Interviewer: An arginine on a loop of prephenate dehydratase from Pseudomonadota meets both CDR1 and CDR3 of our starting nanobody.

The target sequence is: MVLAKRNNSDEIKTVATHPAPQSLVAHQYDKIFANSNADAAVLCKAERADACITTLVAAKRYELNIVKKFGQVPMAFLLHSLKSAHHEAI

The starting nanobody is: QVQLQESGGGLVQPGGSLTLSCAASGYTSSIFSMGWFRQAPGKENEGVAAIYSRNGFTTYADSVKGRFTISRDNAKDTVYLRMNSLKPEDTAIYYCASDSLRNKNPGEYEYWGQGTQVTVSS

How do they fit together?

Designer: That arginine is the target's R48. Nearby, the binder's CDR2 lies against the target helix carrying V42, K45 and A46, and reaches E47 just beyond it. All structures and changes in binding here are computed predictions, not measurements. Numbering runs sequentially along each chain, without an antibody scheme.

Interviewer: Each step mutates the best design so far. What does F32->I do in CDR1, where the phenylalanine rests against the target's L43, A46 and R48?

Designer: It is predicted to destabilize the complex severely and is dropped. No reliable pose emerges; perhaps a branched isoleucine fits poorly where the flat ring lay.

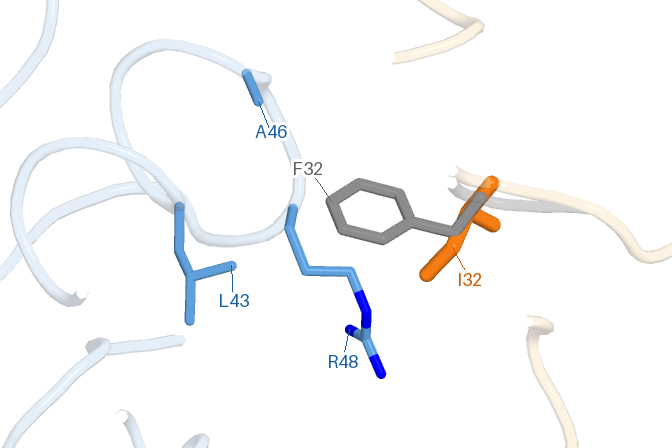
F32->I beside target L43, A46 and R48, with the old side chain gray, the new one orange and target residues blue. The close-ups each come from a single predicted structure, whose polar contacts are dashed; some don't hold up in repeat predictions, and the text doesn't count them.

Interviewer: And N105->Y, at a CDR3 asparagine with no lasting target contact?

Designer: Predicted binding is essentially unchanged, so N105 stays. The tyrosine and the binder's K104 both settle against target F33, but added contact need not mean added benefit.

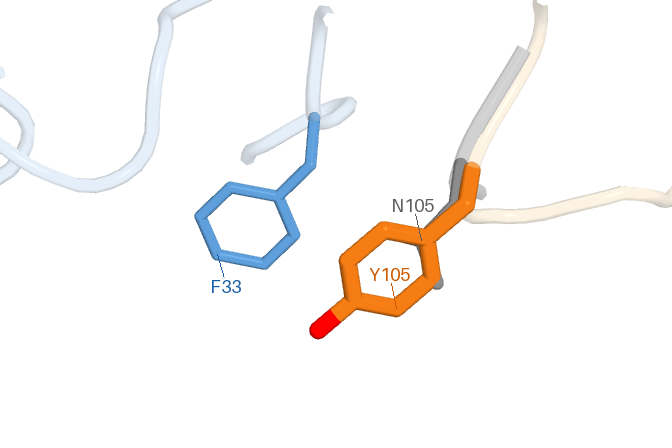
N105->Y with target F33.

Interviewer: In CDR2, R54 leans on target E47 and hydrogen bonds to its backbone. What about R54->P?

Designer: Predicted affinity falls, and arginine remains. The pose becomes uncertain. Proline cannot donate a hydrogen bond and restricts the backbone, either of which could matter.

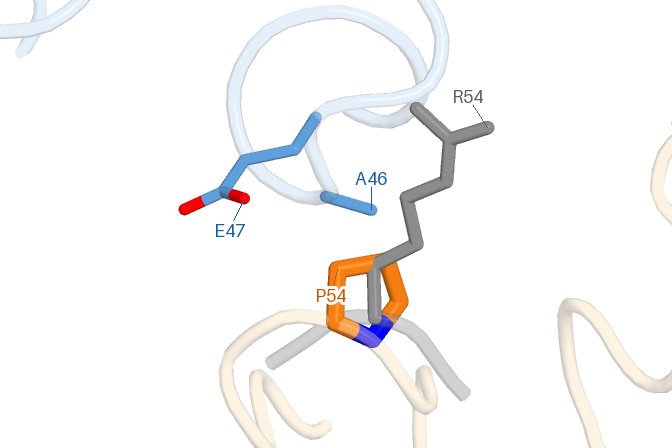
R54->P near target A46 and E47.

Interviewer: R102->S replaces a CDR3 arginine that has no consistent partner on the target. Does it register?

Designer: It leaves predicted binding about level and is not kept. Serine finds no partner either, suggesting that this side chain contributes little.

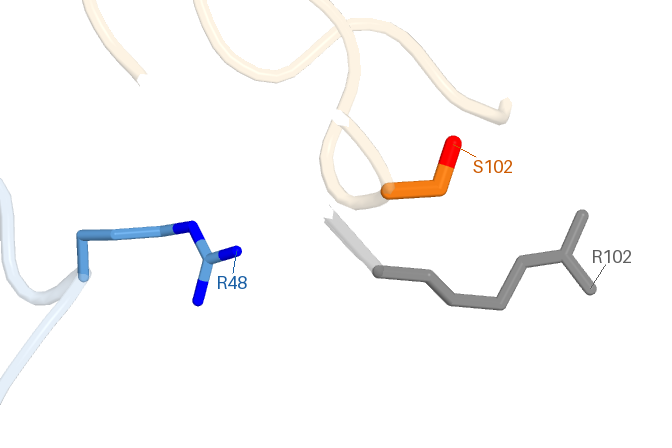
R102->S with target R48.

Interviewer: S33 in CDR1 also lacks a regular target contact. What happens with S33->A?

Designer: It is predicted to boost binding, making this the best design so far. Alanine does not engage the target either, so the contacts offer no explanation. Losing the hydroxyl might suit the nanobody's own packing.

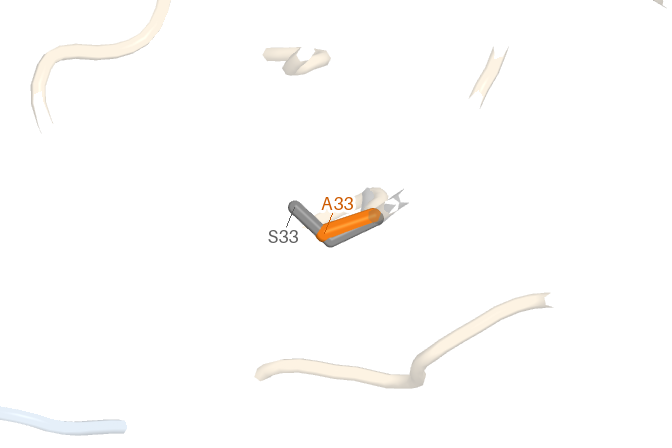
S33->A, with no target residue close enough to show.

Interviewer: In that design, CDR3's P106 sits against target I32 and L43. How does P106->A fare?

Designer: Predicted binding is reduced, so proline stays. Alanine keeps L43 but loses I32, while it and the binder's K104 form backbone hydrogen bonds with the backbone of target F33. Unlike proline, alanine has a backbone NH to offer, but here the new bonds apparently do not repay the lost packing or rigidity.

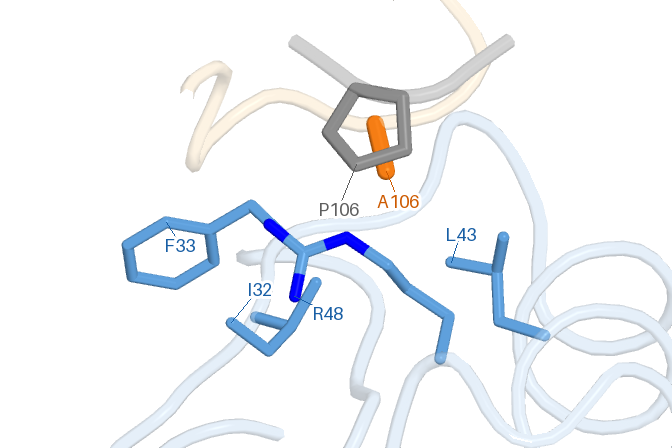
P106->A among target I32, F33, L43 and R48.

Interviewer: What about F32->G, removing the ring that touches target L43, A46 and R48?

Designer: That is a large predicted loss, and it is discarded. Glycine makes no stable contact. CDR3 gains contacts with target R48 and F33, but the binder's R54 and N55 lose their hydrogen bonds to E47. In this design, the ring may help keep CDR2 seated.

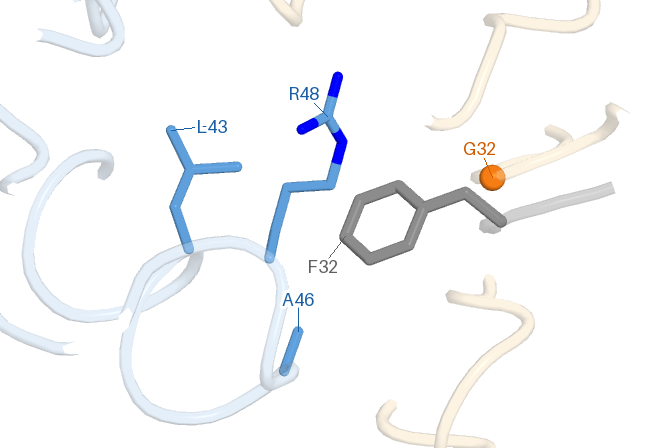
F32->G beside target L43, A46 and R48.

Interviewer: The next step combines N103->S, N105->Y and P106->A. Beforehand, N103's backbone bonds to target R48, N105 has no firm contact, and P106 touches target I32 and L43. What follows?

Designer: Together they are predicted to stabilize the complex, and all three join A33 in the best design so far. S103 keeps the R48 bond, Y105 lies against target F33, and the backbones of K104 and A106 pair with that of F33. The binder's F57 and L101 add packing on V42 and R48 respectively, while its D62 loses a salt bridge to target R61.

Separately, N105->Y is neutral and P106->A unfavorable in the predictions, so the ring packing and backbone pairing may reinforce each other. N103->S has no separate comparison, however, and no single mutation can take the credit.

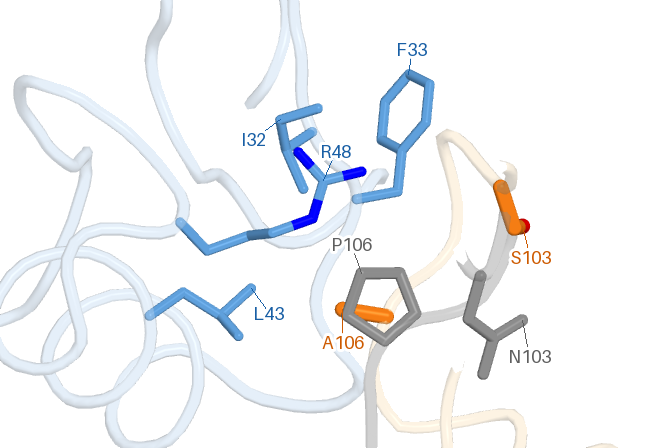
P106->A and N103->S with target I32, F33, L43 and R48.

Interviewer: E108 in CDR3 only grazes target N35. What does E108->H change?

Designer: Predicted affinity holds about steady, and the mutation is left behind. Histidine is just as marginal against N35, and the binder's L101 stops packing against R48 at no evident cost.

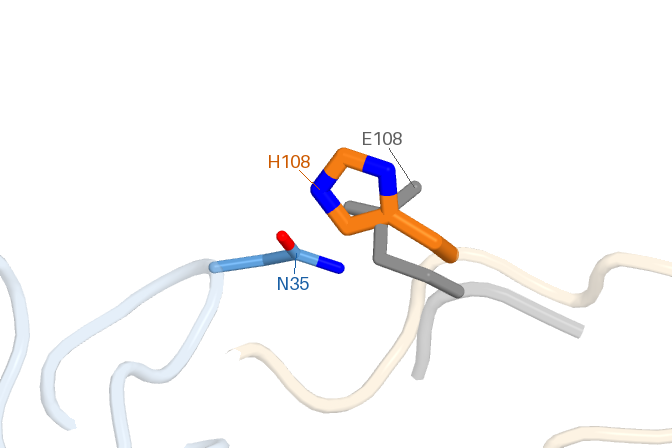
E108->H near target N35.

Interviewer: And Y105->R, replacing the ring that rests on target F33?

Designer: There is no clear predicted gain or loss, so tyrosine stays. Arginine also lies against F33, and the salt bridge between binder D62 and target R61 returns. Its long chain and flat tip can plausibly stand in for a ring.

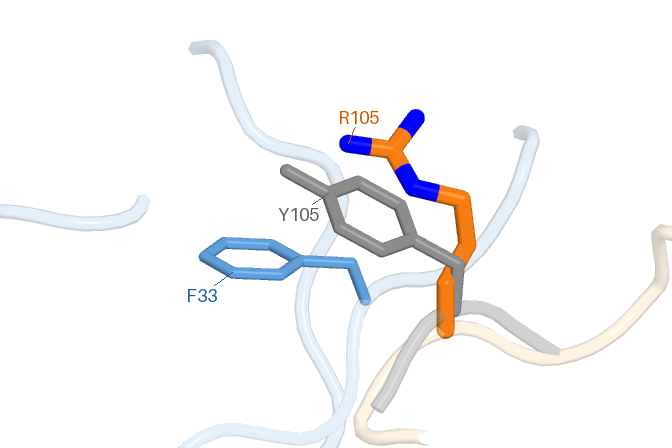
Y105->R with target F33.

Interviewer: Now Y52->G, R54->H and L101->T come together. Y52 touches target V42 and A46, R54 holds E47, and L101 both touches R48 and bonds to it through the backbone. What is predicted?

Designer: Predicted affinity falls steeply, and the set is rejected. The binder cannot be placed with confidence. Stripping the tyrosine from the helix is a plausible cause, but the mutations cannot be separated.

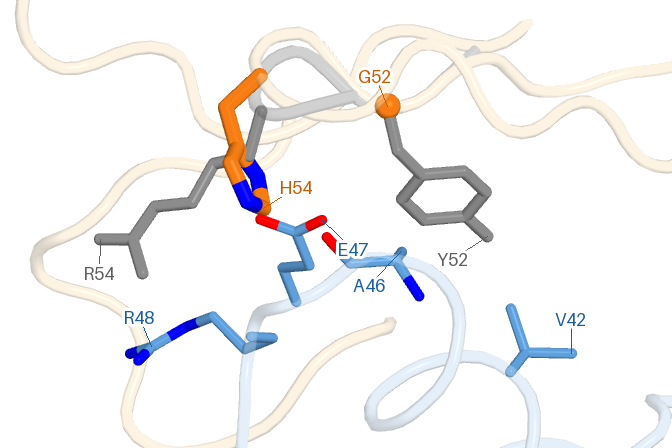
R54->H and Y52->G with target V42, A46, E47 and R48.

Interviewer: K104 pairs its backbone with that of target F33. How about K104->V?

Designer: Predicted binding is much the same, and lysine is retained. Valine makes the same bond, as one might expect of an interaction that uses only main-chain atoms.

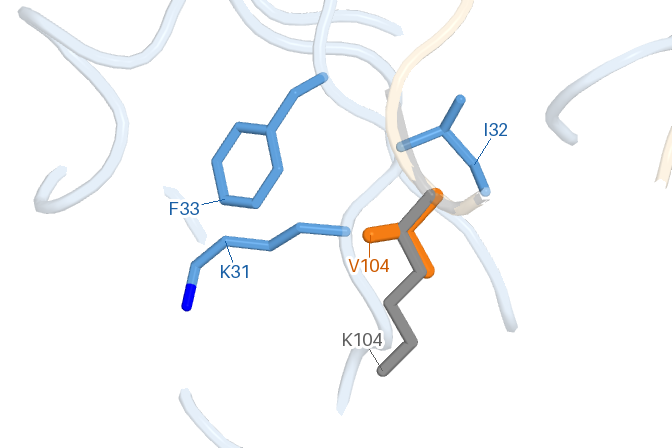
K104->V alongside target K31, I32 and F33.

Interviewer: F32->G comes up again on the current design, with the ring still against target L43, A46 and R48. What is the result?

Designer: Predicted binding is improved, and G32 enters the best design so far. Glycine again has no lasting contact, but this time the binder's R54 keeps its hold on E47. Only the three CDR3 mutations distinguish the two backgrounds, so the revised loop may anchor the binder well enough to make the ring dispensable. The contacts do not show why removing it helps.

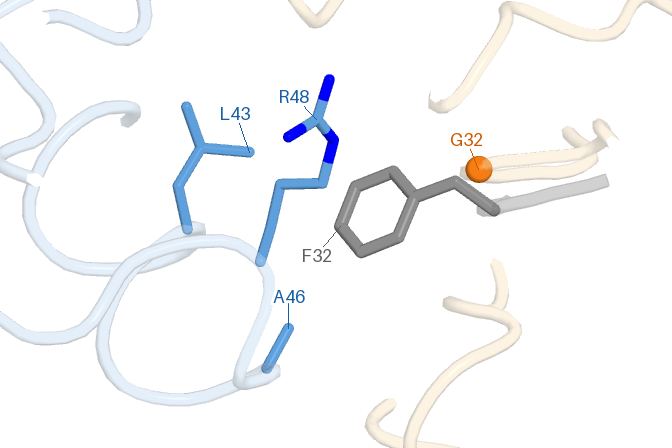
F32->G with target L43, A46 and R48.

Interviewer: Consider G32->F, S103->Y and E108->S. G32 and E108 have no persistent target contact now, while S103's backbone bonds to R48. How does the combination do?

Designer: It is predicted to diminish binding greatly and is not adopted. F32 regains its old contacts, but the pose shifts. Binder positions 101 and 103 lose their bonds to R48 and F57 leaves V42, although N55 gains a bond to E47. The restored ring and the new tyrosine might together crowd the space around R48.

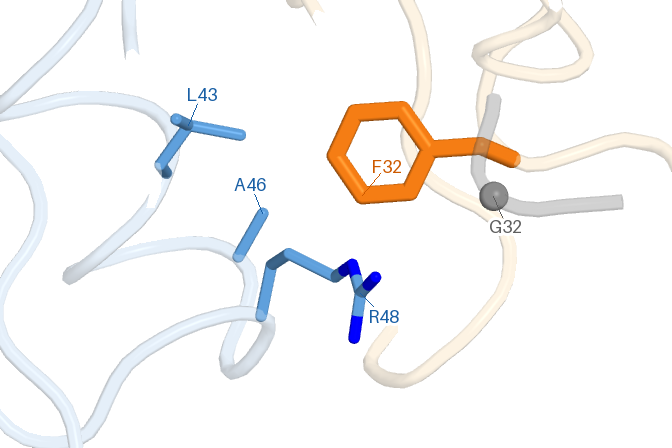
G32->F beside target L43, A46 and R48.

Interviewer: S100 in CDR3 just brushes target R48. What does S100->G do?

Designer: A large predicted loss follows, so serine stays. No dependable pose remains, which so slight a contact hardly explains. Glycine may loosen the loop that presents the neighboring backbone to R48.

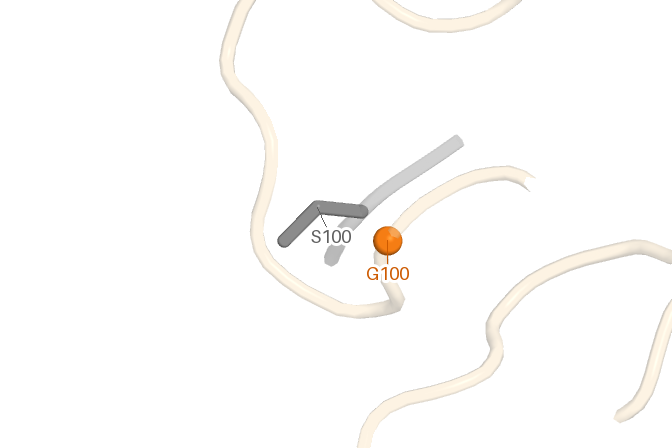
S100->G, with no target residue near enough to draw.

Interviewer: What of R54->E, Y105->K and A106->E? R54 holds target E47, Y105 rests on F33, and A106 bonds to F33 while touching L43.

Designer: Predicted binding is sharply reduced, and none is kept. Without a trustworthy pose the reasons are guesses: glutamate at 54 could repel E47, and at 106 it would bring bulk and charge toward the nonpolar L43.

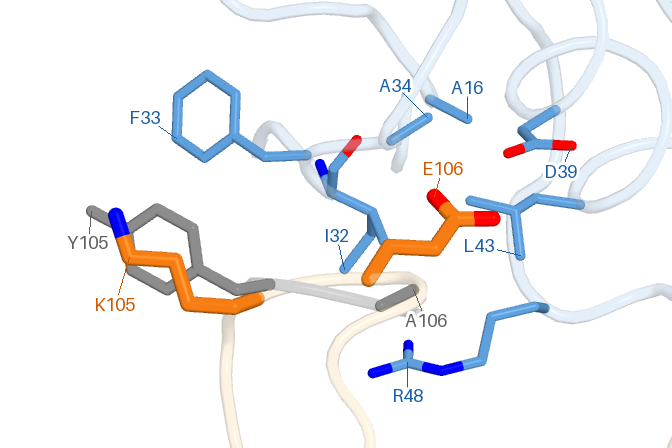
A106->E and Y105->K, overlaid on the earlier pose, with target residues including I32, F33, L43 and R48.

Interviewer: And Y52->R alone, where the tyrosine covers target V42 and A46?

Designer: It is predicted to destabilize the complex strongly, so tyrosine remains. The binder has no convincing placement. Those small nonpolar side chains probably suit an aromatic face better than a charged group.

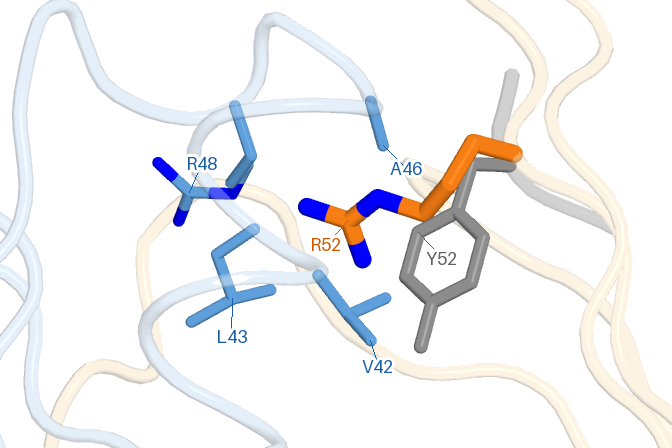
Y52->R, overlaid on the earlier pose, with target V42, L43, A46 and R48.

Interviewer: Take N55->I, T59->P and S100->Y. N55 bonds to the backbone of target K45 and touches A46 and E47, T59 meets V42, and S100 skims R48. What happens?

Designer: Predicted affinity falls a long way, and the set is dropped. No clear pose is found. Isoleucine lacks asparagine's hydrogen-bonding group, proline could distort the backbone, and tyrosine could crowd CDR3, so any of them might be responsible.

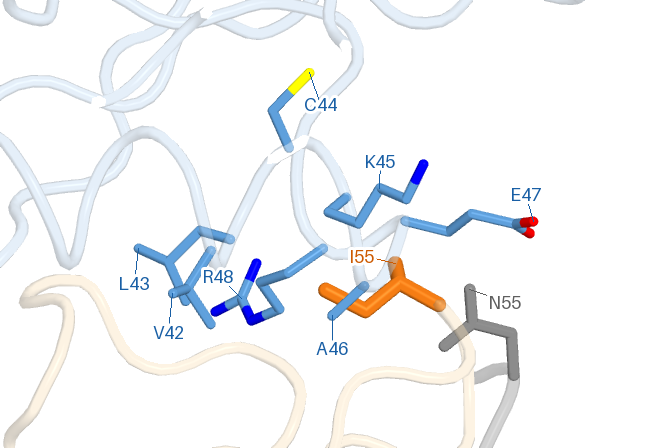
N55->I, overlaid on the earlier pose, with target V42 through R48.

Interviewer: Which design comes out best overall?

Designer: The one carrying F32->G, S33->A, N103->S, N105->Y and P106->A. Its predicted binding is greatly improved over the start, and its interface is modelled with confidence.

Its sequence is: QVQLQESGGGLVQPGGSLTLSCAASGYTSSIGAMGWFRQAPGKENEGVAAIYSRNGFTTYADSVKGRFTISRDNAKDTVYLRMNSLKPEDTAIYYCASDSLRSKYAGEYEYWGQGTQVTVSS

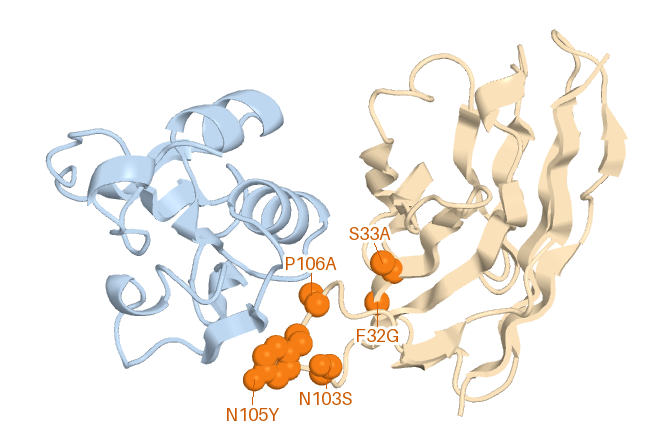
The whole final complex, with the target pale blue, the binder pale orange and the side chains that differ from the start as orange spheres.

Interviewer: So what does this target want from a binder?

Designer: In CDR2, the predictions favor keeping aromatic side chains at 52 and 57 over the target's V42 and A46, with F57 also reaching K45 and Y62, and T59 beside V42. They also favor keeping the hydrogen-bond donors R54 and N55 against the target backbone at E47 and K45.

CDR3 works largely through its backbone: 101 and 103 bond to target R48, 104 and 106 to F33, and G107 to N35. The favored combination has small residues at 103 and 106, with tyrosine or arginine at 105 lying on F33. Positions 102, 104 and 108 tolerate the single substitutions tried. In CDR1, alanine is favored at 33, and glycine at 32 only alongside the revised CDR3.

The predictions argue against arginine at 52, proline at 54 and glycine at 100, and against shrinking F32 while the original CDR3 is in place. Bulk at 103 and acidic residues at 54 or 106 are also suspect, though that evidence comes only from combined mutations.